A Nanobody against Streptomyces RibD, Followed Substitution by Substitution

The target is the riboflavin biosynthesis protein RibD from Streptomyces, and the binder is a nanobody. Residues are numbered sequentially along each chain.

Target sequence: MQIRARLSMSADGYVTTPNGWPALTADPSFVSGQSHGIREFLADCEAALMGRTTFEPALTNSRWPWPDLDVFVLGSHRPEGTPDHVTTDSDPVRLLEKLRAANRGGDVHLIGGPRTIGTFHALGALDRLELVVLPLLFGDGMRLTRALSPETGLTFQSQRALPGGAVEIVYSCQGSRGNLPGKPASQR

Starting nanobody sequence: QVQLVESGGGLVQAGGSLRLSCAASGFTFSNHAMHWYRQAPGKEREWVAAISGVSSYTHYADSVKGRFTISRDNAKNTVYLQMNSLKPEDTAVYYCNVDVWAKWAPLGDYWGQGTQVTVSA

Here is the predicted structure of the unmutated complex.
């Protein structure tokens, strides 16, 4: 089981538009059903992990957004109308325990928002960071570092070009947990 | 909920022009990129044009570049496709499309029911 965050960002380094919307929502290179490699990413995932404010809009949407994923929600309370199959918890450690106990060998999409990504990253639970760099300049917005610790080391895994001039970059977060500068090599 | 309604199709002679409209509702229109697709009889649906939500950046399929112009009016929640120098091969049903997000929640992609464009020789 790997917990994976996938974030679009502008070429000038913003994960949101100036108005606070995910960078993906502004990209005209989007191809329906194949959005920036999301189909291939979700094919490896069995679960979605998100904050309550990310989850709540699904309760009034005419279509359930996650038909093939088990849903796990971090929040202070369970929203009214939450389906019985959705797992909620106010404690991120307990929510991780429930997520791991339910896991059948697939990966976990840590959807967000940015604060929720930061919460699980700070617990050492984020395994992969997947960035989709868009061929757009926003000039303002939220920086990636507001979601993650600025001292986090990343290990390169892969990159590829996507349709419409976007670039996917995949990093592992696990290398930063076990290897610190200035320690003997056996600690790396 | 999310609705996309295309209009402006019709019959036109080769070399003519049409302007398609797509009225959108049920999501924050100004923050979403919008797309036009088309499907000719017996063919797969093909992408035509796109326009960004936060900038006026546009992108076109090679087959329509220089003839078609996509635009939007965020005050009216409407995206347009101005089609000039129309050819018989532009005959298709034209569809408006959006991948909808509620902040960080992917709510899915949505399609209009389409508008027929027929270009006679």
């Amino acid at each position: 089981m790997q917990i994976r965050a996938r974030l679009s960002m502008s070429a000038d380094g913003y994960v949101t538009t100036p108005n606070g919307w995910p960078a993906l929502t502004a990209d005209p290179s989007f191809v329906s059903g194949q959005s920036h490699g999301i189909r291939e990413f979700l094919a490896d995932c069995e679960a979605a992990l998100m904050g309550r404010t990310t989850f709540e809009p699904a309760l009034t949407n005419s279509r359930w957004p996650w038909p093939d994923l088990d849903v796990f929600v971090l929040g202070s309370h369970r929203p009214e109308g939450t389906p019985d199959h959705v797992t909620t918890d106010s404690d991120p450690v307990r929510l991780l325990e429930k997520l791991r106990a339910a896991n059948r060998g697939g990966d976990v999409h840590l959807i967000g928002g940015p604060r929720t990504i930061g919460t699980f990253h700070a617990l050492g639970a984020l395994d992969r960071l997947e960035l989709v760099v868009l061929p757009l300049l926003f000039g303002d917005g939220m920086r990636l570092t507001r979601a993650l610790s600025p001292e986090t080391g990343l290990t390169f895994q892969s990159q590829r070009a996507l349709p419409g001039g976007a670039v996917e970059i995949v990093y592992s977060c696990q290398g930063s947990r076990g290897n610190l500068p200035g320690k003997p090599a056996s600690q790396r | 909920q999310v609705q996309l309604v295309e209009s402006g199709g019709g019959l036109v002679q080769a070399g003519g022009s049409l302007r398609l409209s797509c009225a959108a509702s049920g999501f924050t229109f100004s923050n979403h990129a919008m797309h036009w697709y088309r499907q000719a009889p017996g063919k797969e649906r093909e992408w035509v044009a796109a326009i960004s939500g936060v900038s006026s950046y546009t992108h076109y399929a090679d087959s329509v570049k220089g003839r078609f112009t996509i635009s939007r009016d965020n005050a009216k929640n409407t995206v347009y496709l101005q089609m000039n120098s129309l050819k018989p091969e532009d005959t298709a049903v034209y569809y408006c499309n959006v991948d909808v997000w509620a902040k960080w929640a992917p709510l899915g992609d949505y399609w209009g029911q389409g508008t027929q464009v027929t270009v006679s020789a």

Every structure described here, and every statement that one design binds better or worse than another, is a computational prediction that no measurement has confirmed.

The first step makes the substitution D99S in CDR3, the nanobody's third binding loop. In silico it performs about the same as the starting design, which remains the current lead. In the lead, the binder's D99 packs against the target's F30. S99 keeps that contact, adds packing on the target's S32 and hydrogen-bonds to the backbone of S32. Serine is small and polar, so it probably suits this mixed patch about as well as aspartate does, without the charge.

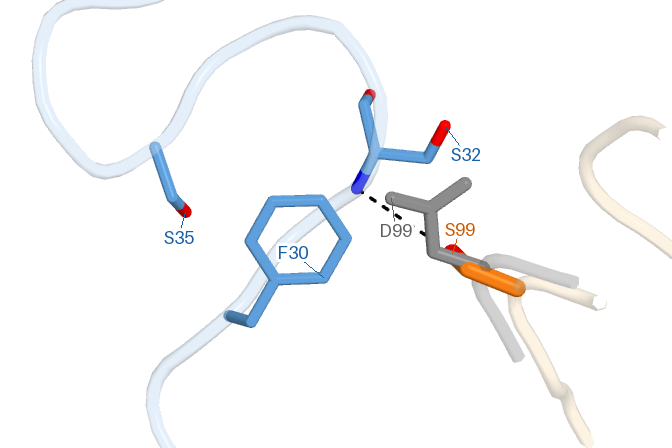
Close-up of the binder's D99S with the target's F30, S32 and S35; the old side chain is gray, the new one orange and the target's residues blue. Each close-up shows one of several predicted models, with close polar atoms joined by dashes; some don't hold up in repeat predictions, and the text doesn't count them.

The next step takes the current lead and makes G108R, also in CDR3. The variant underperforms the lead by a wide margin in silico and is set aside. G108 has no side chain and only grazes the target's R63. The modelled position of R108 is not reliable enough to read any contacts from it. A likely reason for the loss is that a long, positively charged side chain is being placed beside a target arginine of the same charge.

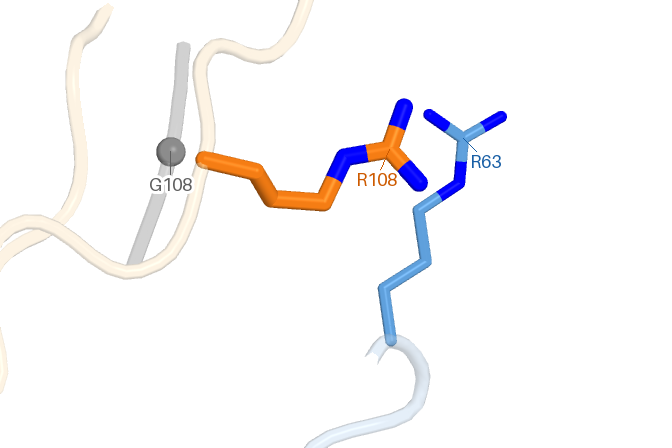
Close-up of the binder's G108R beside the target's R63.

One residue along, D109T is tried on the same lead. It neither outperforms nor underperforms the lead by any meaningful amount in silico, and the lead stands. D109 hydrogen-bonds to the target's R63 through its own backbone, and T109 does the same. Because that bond does not depend on the side chain, exchanging aspartate for threonine may matter little here.

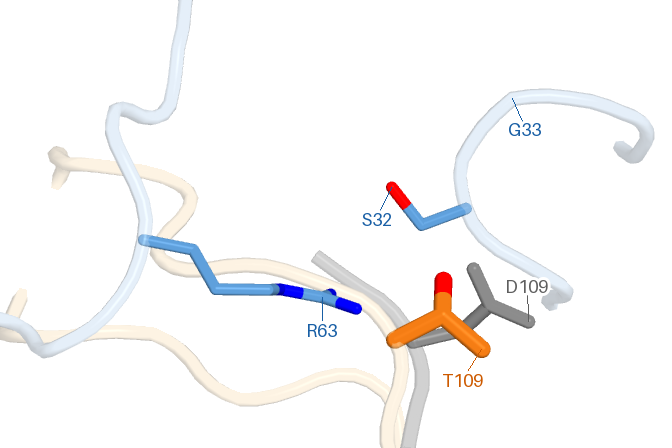
Close-up of the binder's D109T with the target's S32, G33 and R63.

Three substitutions now arrive together: G53L in CDR2, the second binding loop, and W101Y and W104Y in CDR3. The combination underperforms the current lead in silico, and none of it is kept. In the lead, G53 lightly touches the target's A26, W101 packs on L24 and T25, and W104 covers a broad patch made up of L7, T16, P22, T54, G113 and P114. None of the three new side chains can be placed with confidence. Tyrosine is smaller than tryptophan and may fill these surfaces less well, but the step cannot show which substitution does the harm.

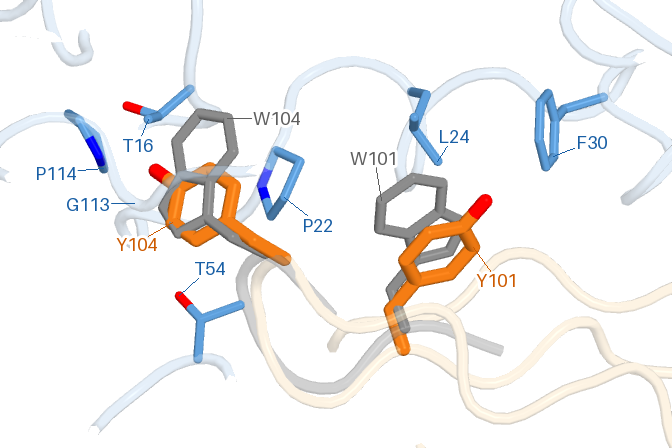
Close-up of the binder's W101Y and W104Y with the target's T16, P22, L24, F30, T54, G113 and P114.

The following step is a single substitution in CDR2, S52E. It outperforms the current lead in silico and becomes the new lead. S52 packs on the target's P28, and E52 still does. Around it, the binder's G53 gains a backbone-to-backbone hydrogen bond with the target's A26, V54 reaches P18 and W101 reaches F30, while A50 and Y57 lose their packing on P28 and Y57 also leaves L136. No charged partner for the glutamate appears among the contacts, so they do not clearly explain the gain.

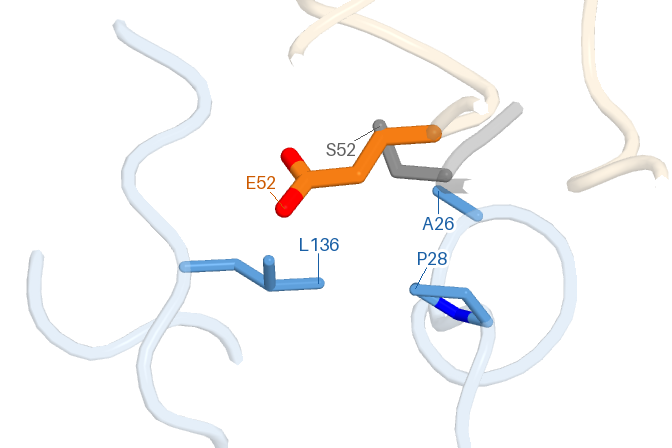
Close-up of the binder's S52E with the target's A26, P28 and L136.

With S52E in place, A33G is tested in CDR1, the first binding loop. It underperforms the current lead by a wide margin in silico and is dropped. A33 packs on the target's P28 and shares a backbone-to-backbone hydrogen bond with T25. The model gives no trustworthy placement for G33. Glycine lacks alanine's methyl group and makes a chain more flexible, so the loop may hold this position less firmly.

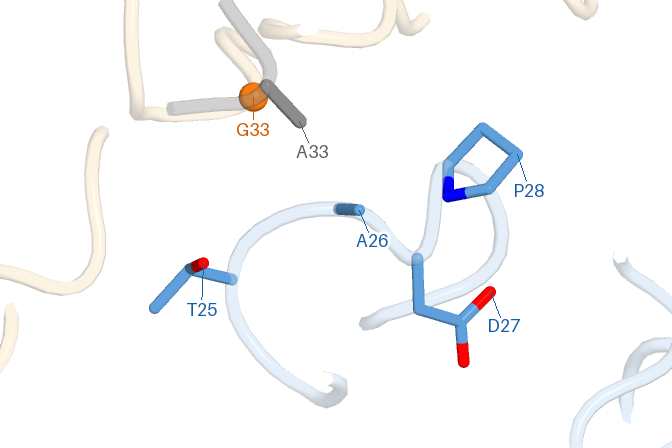
Close-up of the binder's A33G with the target's T25, A26, D27 and P28.

Another triple follows, all in CDR3: D99L, A105Y and Y110K. Together they outperform the current lead in silico, and all three are carried forward. L99 packs on the target's F30 and S32, giving up D99's hydrogen bond to the backbone of S32. Y105 does far more than the alanine it replaces, which touched only W66: it hydrogen-bonds to the backbone of T54, F55 and A58 and packs on T54, P65 and W66. K110 makes no steady contact, whereas Y110 had hydrogen-bonded to N61. Nearby, the binder's D109 loses its backbone hydrogen bond and salt bridge to R63, while L107 gains a backbone hydrogen bond to that same residue. The added contacts of Y105 may help, but the gain belongs to the set.

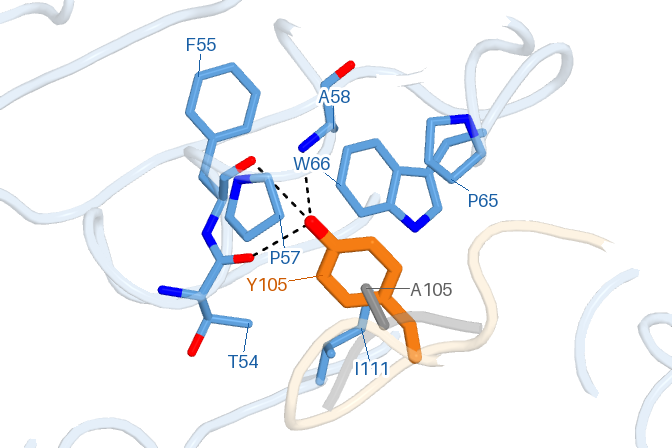
Close-up of the binder's A105Y with the target's T54, F55, P57, A58, P65, W66 and I111.

W101E is the next substitution, made in CDR3 of this new lead. It falls far short of the lead in silico and is not kept. W101 lies across the target's W21, P22, L24, T25 and F30; E101 holds on to only W21 and T25. The binder's N31 also loses hydrogen bonds to N19 and T25, and K103 loses one to the backbone of G20. A charged, non-aromatic side chain is probably a poor replacement on so largely hydrophobic a surface.

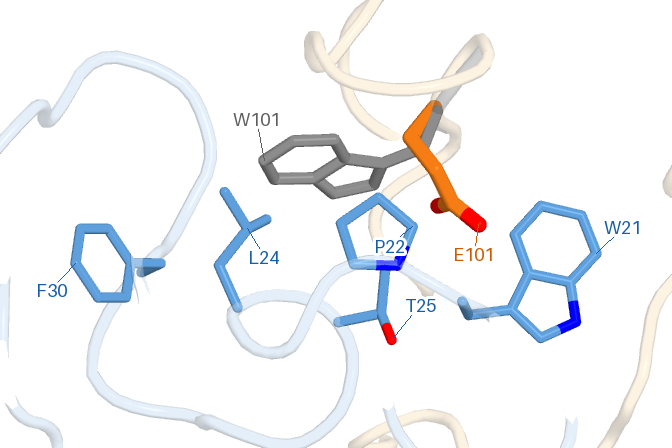
Close-up of the binder's W101E with the target's W21, P22, L24, T25 and F30.

In CDR1, N31S is tried next on the current lead. It outperforms the lead in silico and takes its place. N31 hydrogen-bonds to the target's T17 and N19, packs on N19 and W21, and makes a backbone hydrogen bond to T25. S31 keeps the hydrogen bond to T17, packs on T17 and W21, and pairs backbone to backbone with A26 instead. The binder's T28 now packs on N19, though K103 loses its bond to G20. Serine is smaller but still polar, which may let the loop settle well while keeping a hydrogen bond.

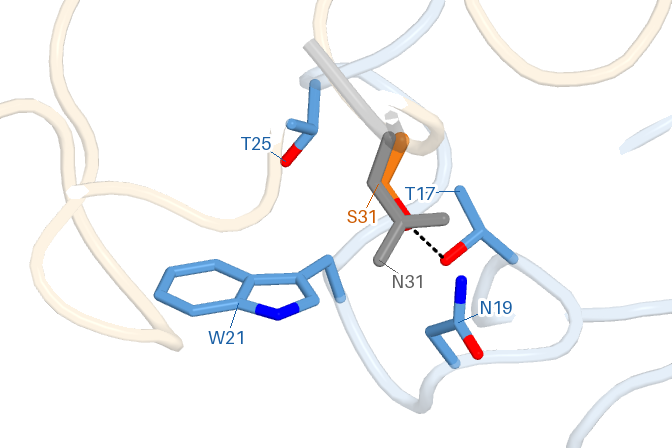
Close-up of the binder's N31S with the target's T17, N19, W21 and T25.

The next step combines A33N in CDR1 with W101F and Y105I in CDR3. The trio underperforms the current lead by a wide margin in silico, so the lead is unchanged. N33 gains hydrogen bonds to the backbone of the target's T25 and D27, but the backbone-to-backbone bond with T25 goes. F101 keeps most of tryptophan's contacts and loses P22. I105 packs on W66 and I111 but cannot make the tyrosine's hydrogen bonds. Any of these losses could contribute, and the step does not separate them.

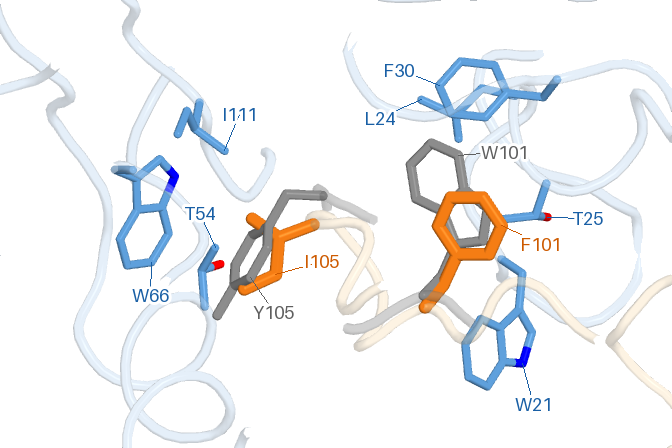
Close-up of the binder's W101F and Y105I with the target's W21, L24, T25, F30, T54, W66 and I111.

L99I, in CDR3, is a much gentler exchange. It ranks level with the current lead in silico, and the lead is retained. L99 packs on the target's F30 and S32, while I99 keeps only F30. Elsewhere, the binder's K103 regains a hydrogen bond to the backbone of G20, P106 reaches F30, and L107 loses its backbone bond to N61. Leucine and isoleucine are equally hydrophobic in character and the same size, which fits the small effect.

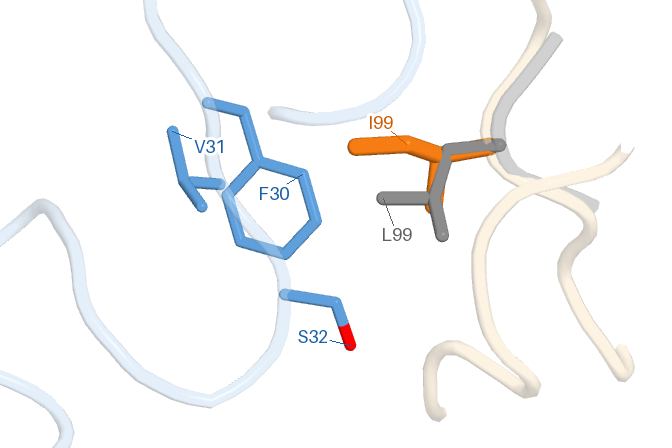
Close-up of the binder's L99I with the target's F30, V31 and S32.

K103T, also in CDR3, is tested next. It underperforms the current lead by a wide margin in silico and is rejected. K103 packs along the target's W21, while T103 has no dependable modelled position. Threonine is shorter and uncharged, so it may lose both the reach and the positive charge that suit the face of an aromatic ring.

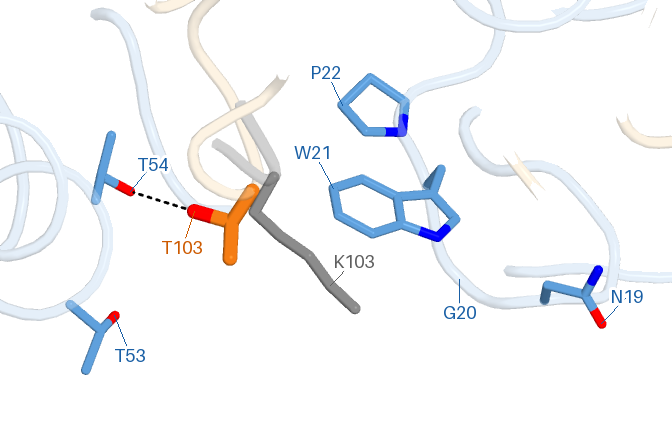
Close-up of the binder's K103T with the target's N19, G20, W21, P22, T53 and T54.

Y105A then returns one CDR3 position to its original residue, leaving the rest of the current lead intact. In silico the two are about equal, and the lead keeps its tyrosine. Y105 hydrogen-bonds to the backbone of the target's T54, F55 and A58 and packs on T54, P65 and W66; A105 merely grazes T54, W66 and I111. The binder's P106 and L107 pick up packing on F30 and A58, which may compensate in part. The many contacts of Y105 therefore seem to add little to predicted binding.

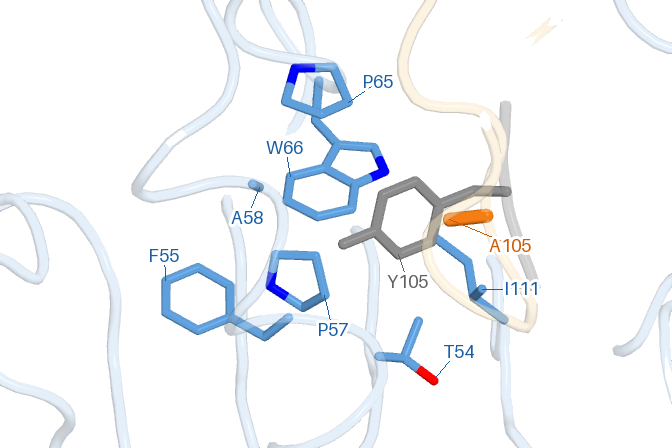
Close-up of the binder's Y105A with the target's T54, F55, P57, A58, P65, W66 and I111.

The next set is G53T in CDR2 with L99R and Y105E in CDR3. It underperforms the current lead by a wide margin in silico, and all three substitutions are discarded. In the lead, G53 pairs backbone to backbone with the target's A26, L99 packs on F30 and S32, and Y105 holds its place around T54 and W66. No reliable pose emerges for any replacement. Two of them put charge where the lead has uncharged side chains, a plausible handicap, but the blame cannot be divided.

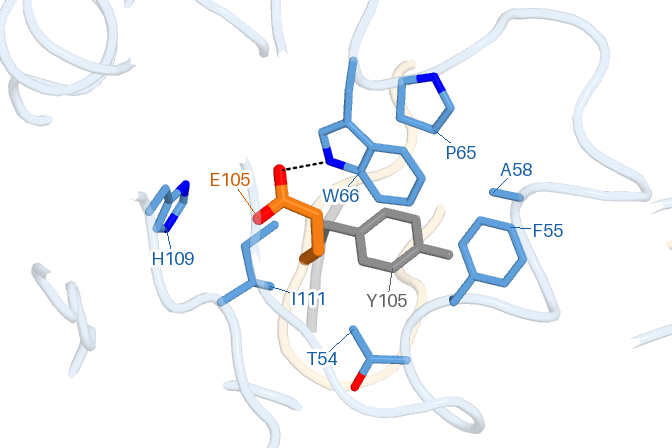
Close-up of the binder's Y105E with the target's T54, F55, A58, P65, W66, H109 and I111.

Another combination joins G53D in CDR2 to Y105F and L107V in CDR3. It too ranks far below the current lead in silico and is not adopted. G53 again stands to lose its backbone pairing with A26, Y105 its hydrogen bonds, and L107 its packing on the target's N61 and backbone bond to it. The new side chains are not placed confidently, so the contacts cannot say which change matters most.

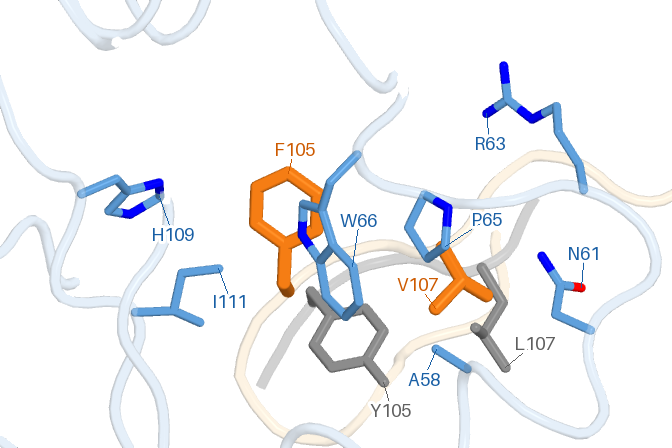
Close-up of the binder's Y105F and L107V with the target's A58, N61, R63, P65, W66, H109 and I111.

The best design overall is therefore the lead established by N31S, which also carries S52E, D99L, A105Y and Y110K. It outperforms the starting design by a wide margin in silico.

Final nanobody sequence: QVQLVESGGGLVQAGGSLRLSCAASGFTFSSHAMHWYRQAPGKEREWVAAIEGVSSYTHYADSVKGRFTISRDNAKNTVYLQMNSLKPEDTAVYYCNVLVWAKWYPLGDKWGQGTQVTVSA

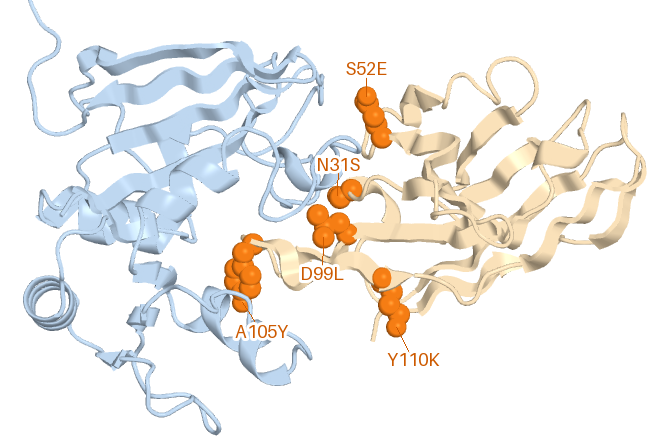
The whole final complex, with the target in pale blue, the binder in pale orange and the side chains that differ from the start shown as orange spheres.

What the predictions favor for this target is a nanobody that grips the stretch from T16 to S32 with all three binding loops, while CDR3 also reaches T54 to W66 and the G113–P114 patch. At position 101 they favor a large aromatic side chain, tryptophan, over W21, P22, L24, T25 and F30; glutamate alone is costly there, and tyrosine and phenylalanine appear only in combinations that lose. W104 fills a similar role near P22, T54 and P114, though its replacement was never tested alone. Position 103 favors a lysine against W21 over a threonine.

In CDR1, position 33 favors alanine, since glycine is costly and asparagine appears only in a losing set. Position 31 favors a small polar serine near T17 and W21. In CDR2, glutamate is favored at 52, for reasons the contacts leave open. Glycine at 53 is the safer choice, because leucine, threonine and aspartate each came in losing combinations, though never alone.

Other positions look more forgiving. Position 99 accepts aspartate, serine, leucine or isoleucine, with arginine in doubt; 109 accepts aspartate or threonine; and 105 does about as well with alanine as with tyrosine, so a rich set of contacts is no guarantee of a better prediction. The clearest things to avoid are an arginine at 108 beside the target's R63, a negative charge in place of W101, and the loss of A33 or K103.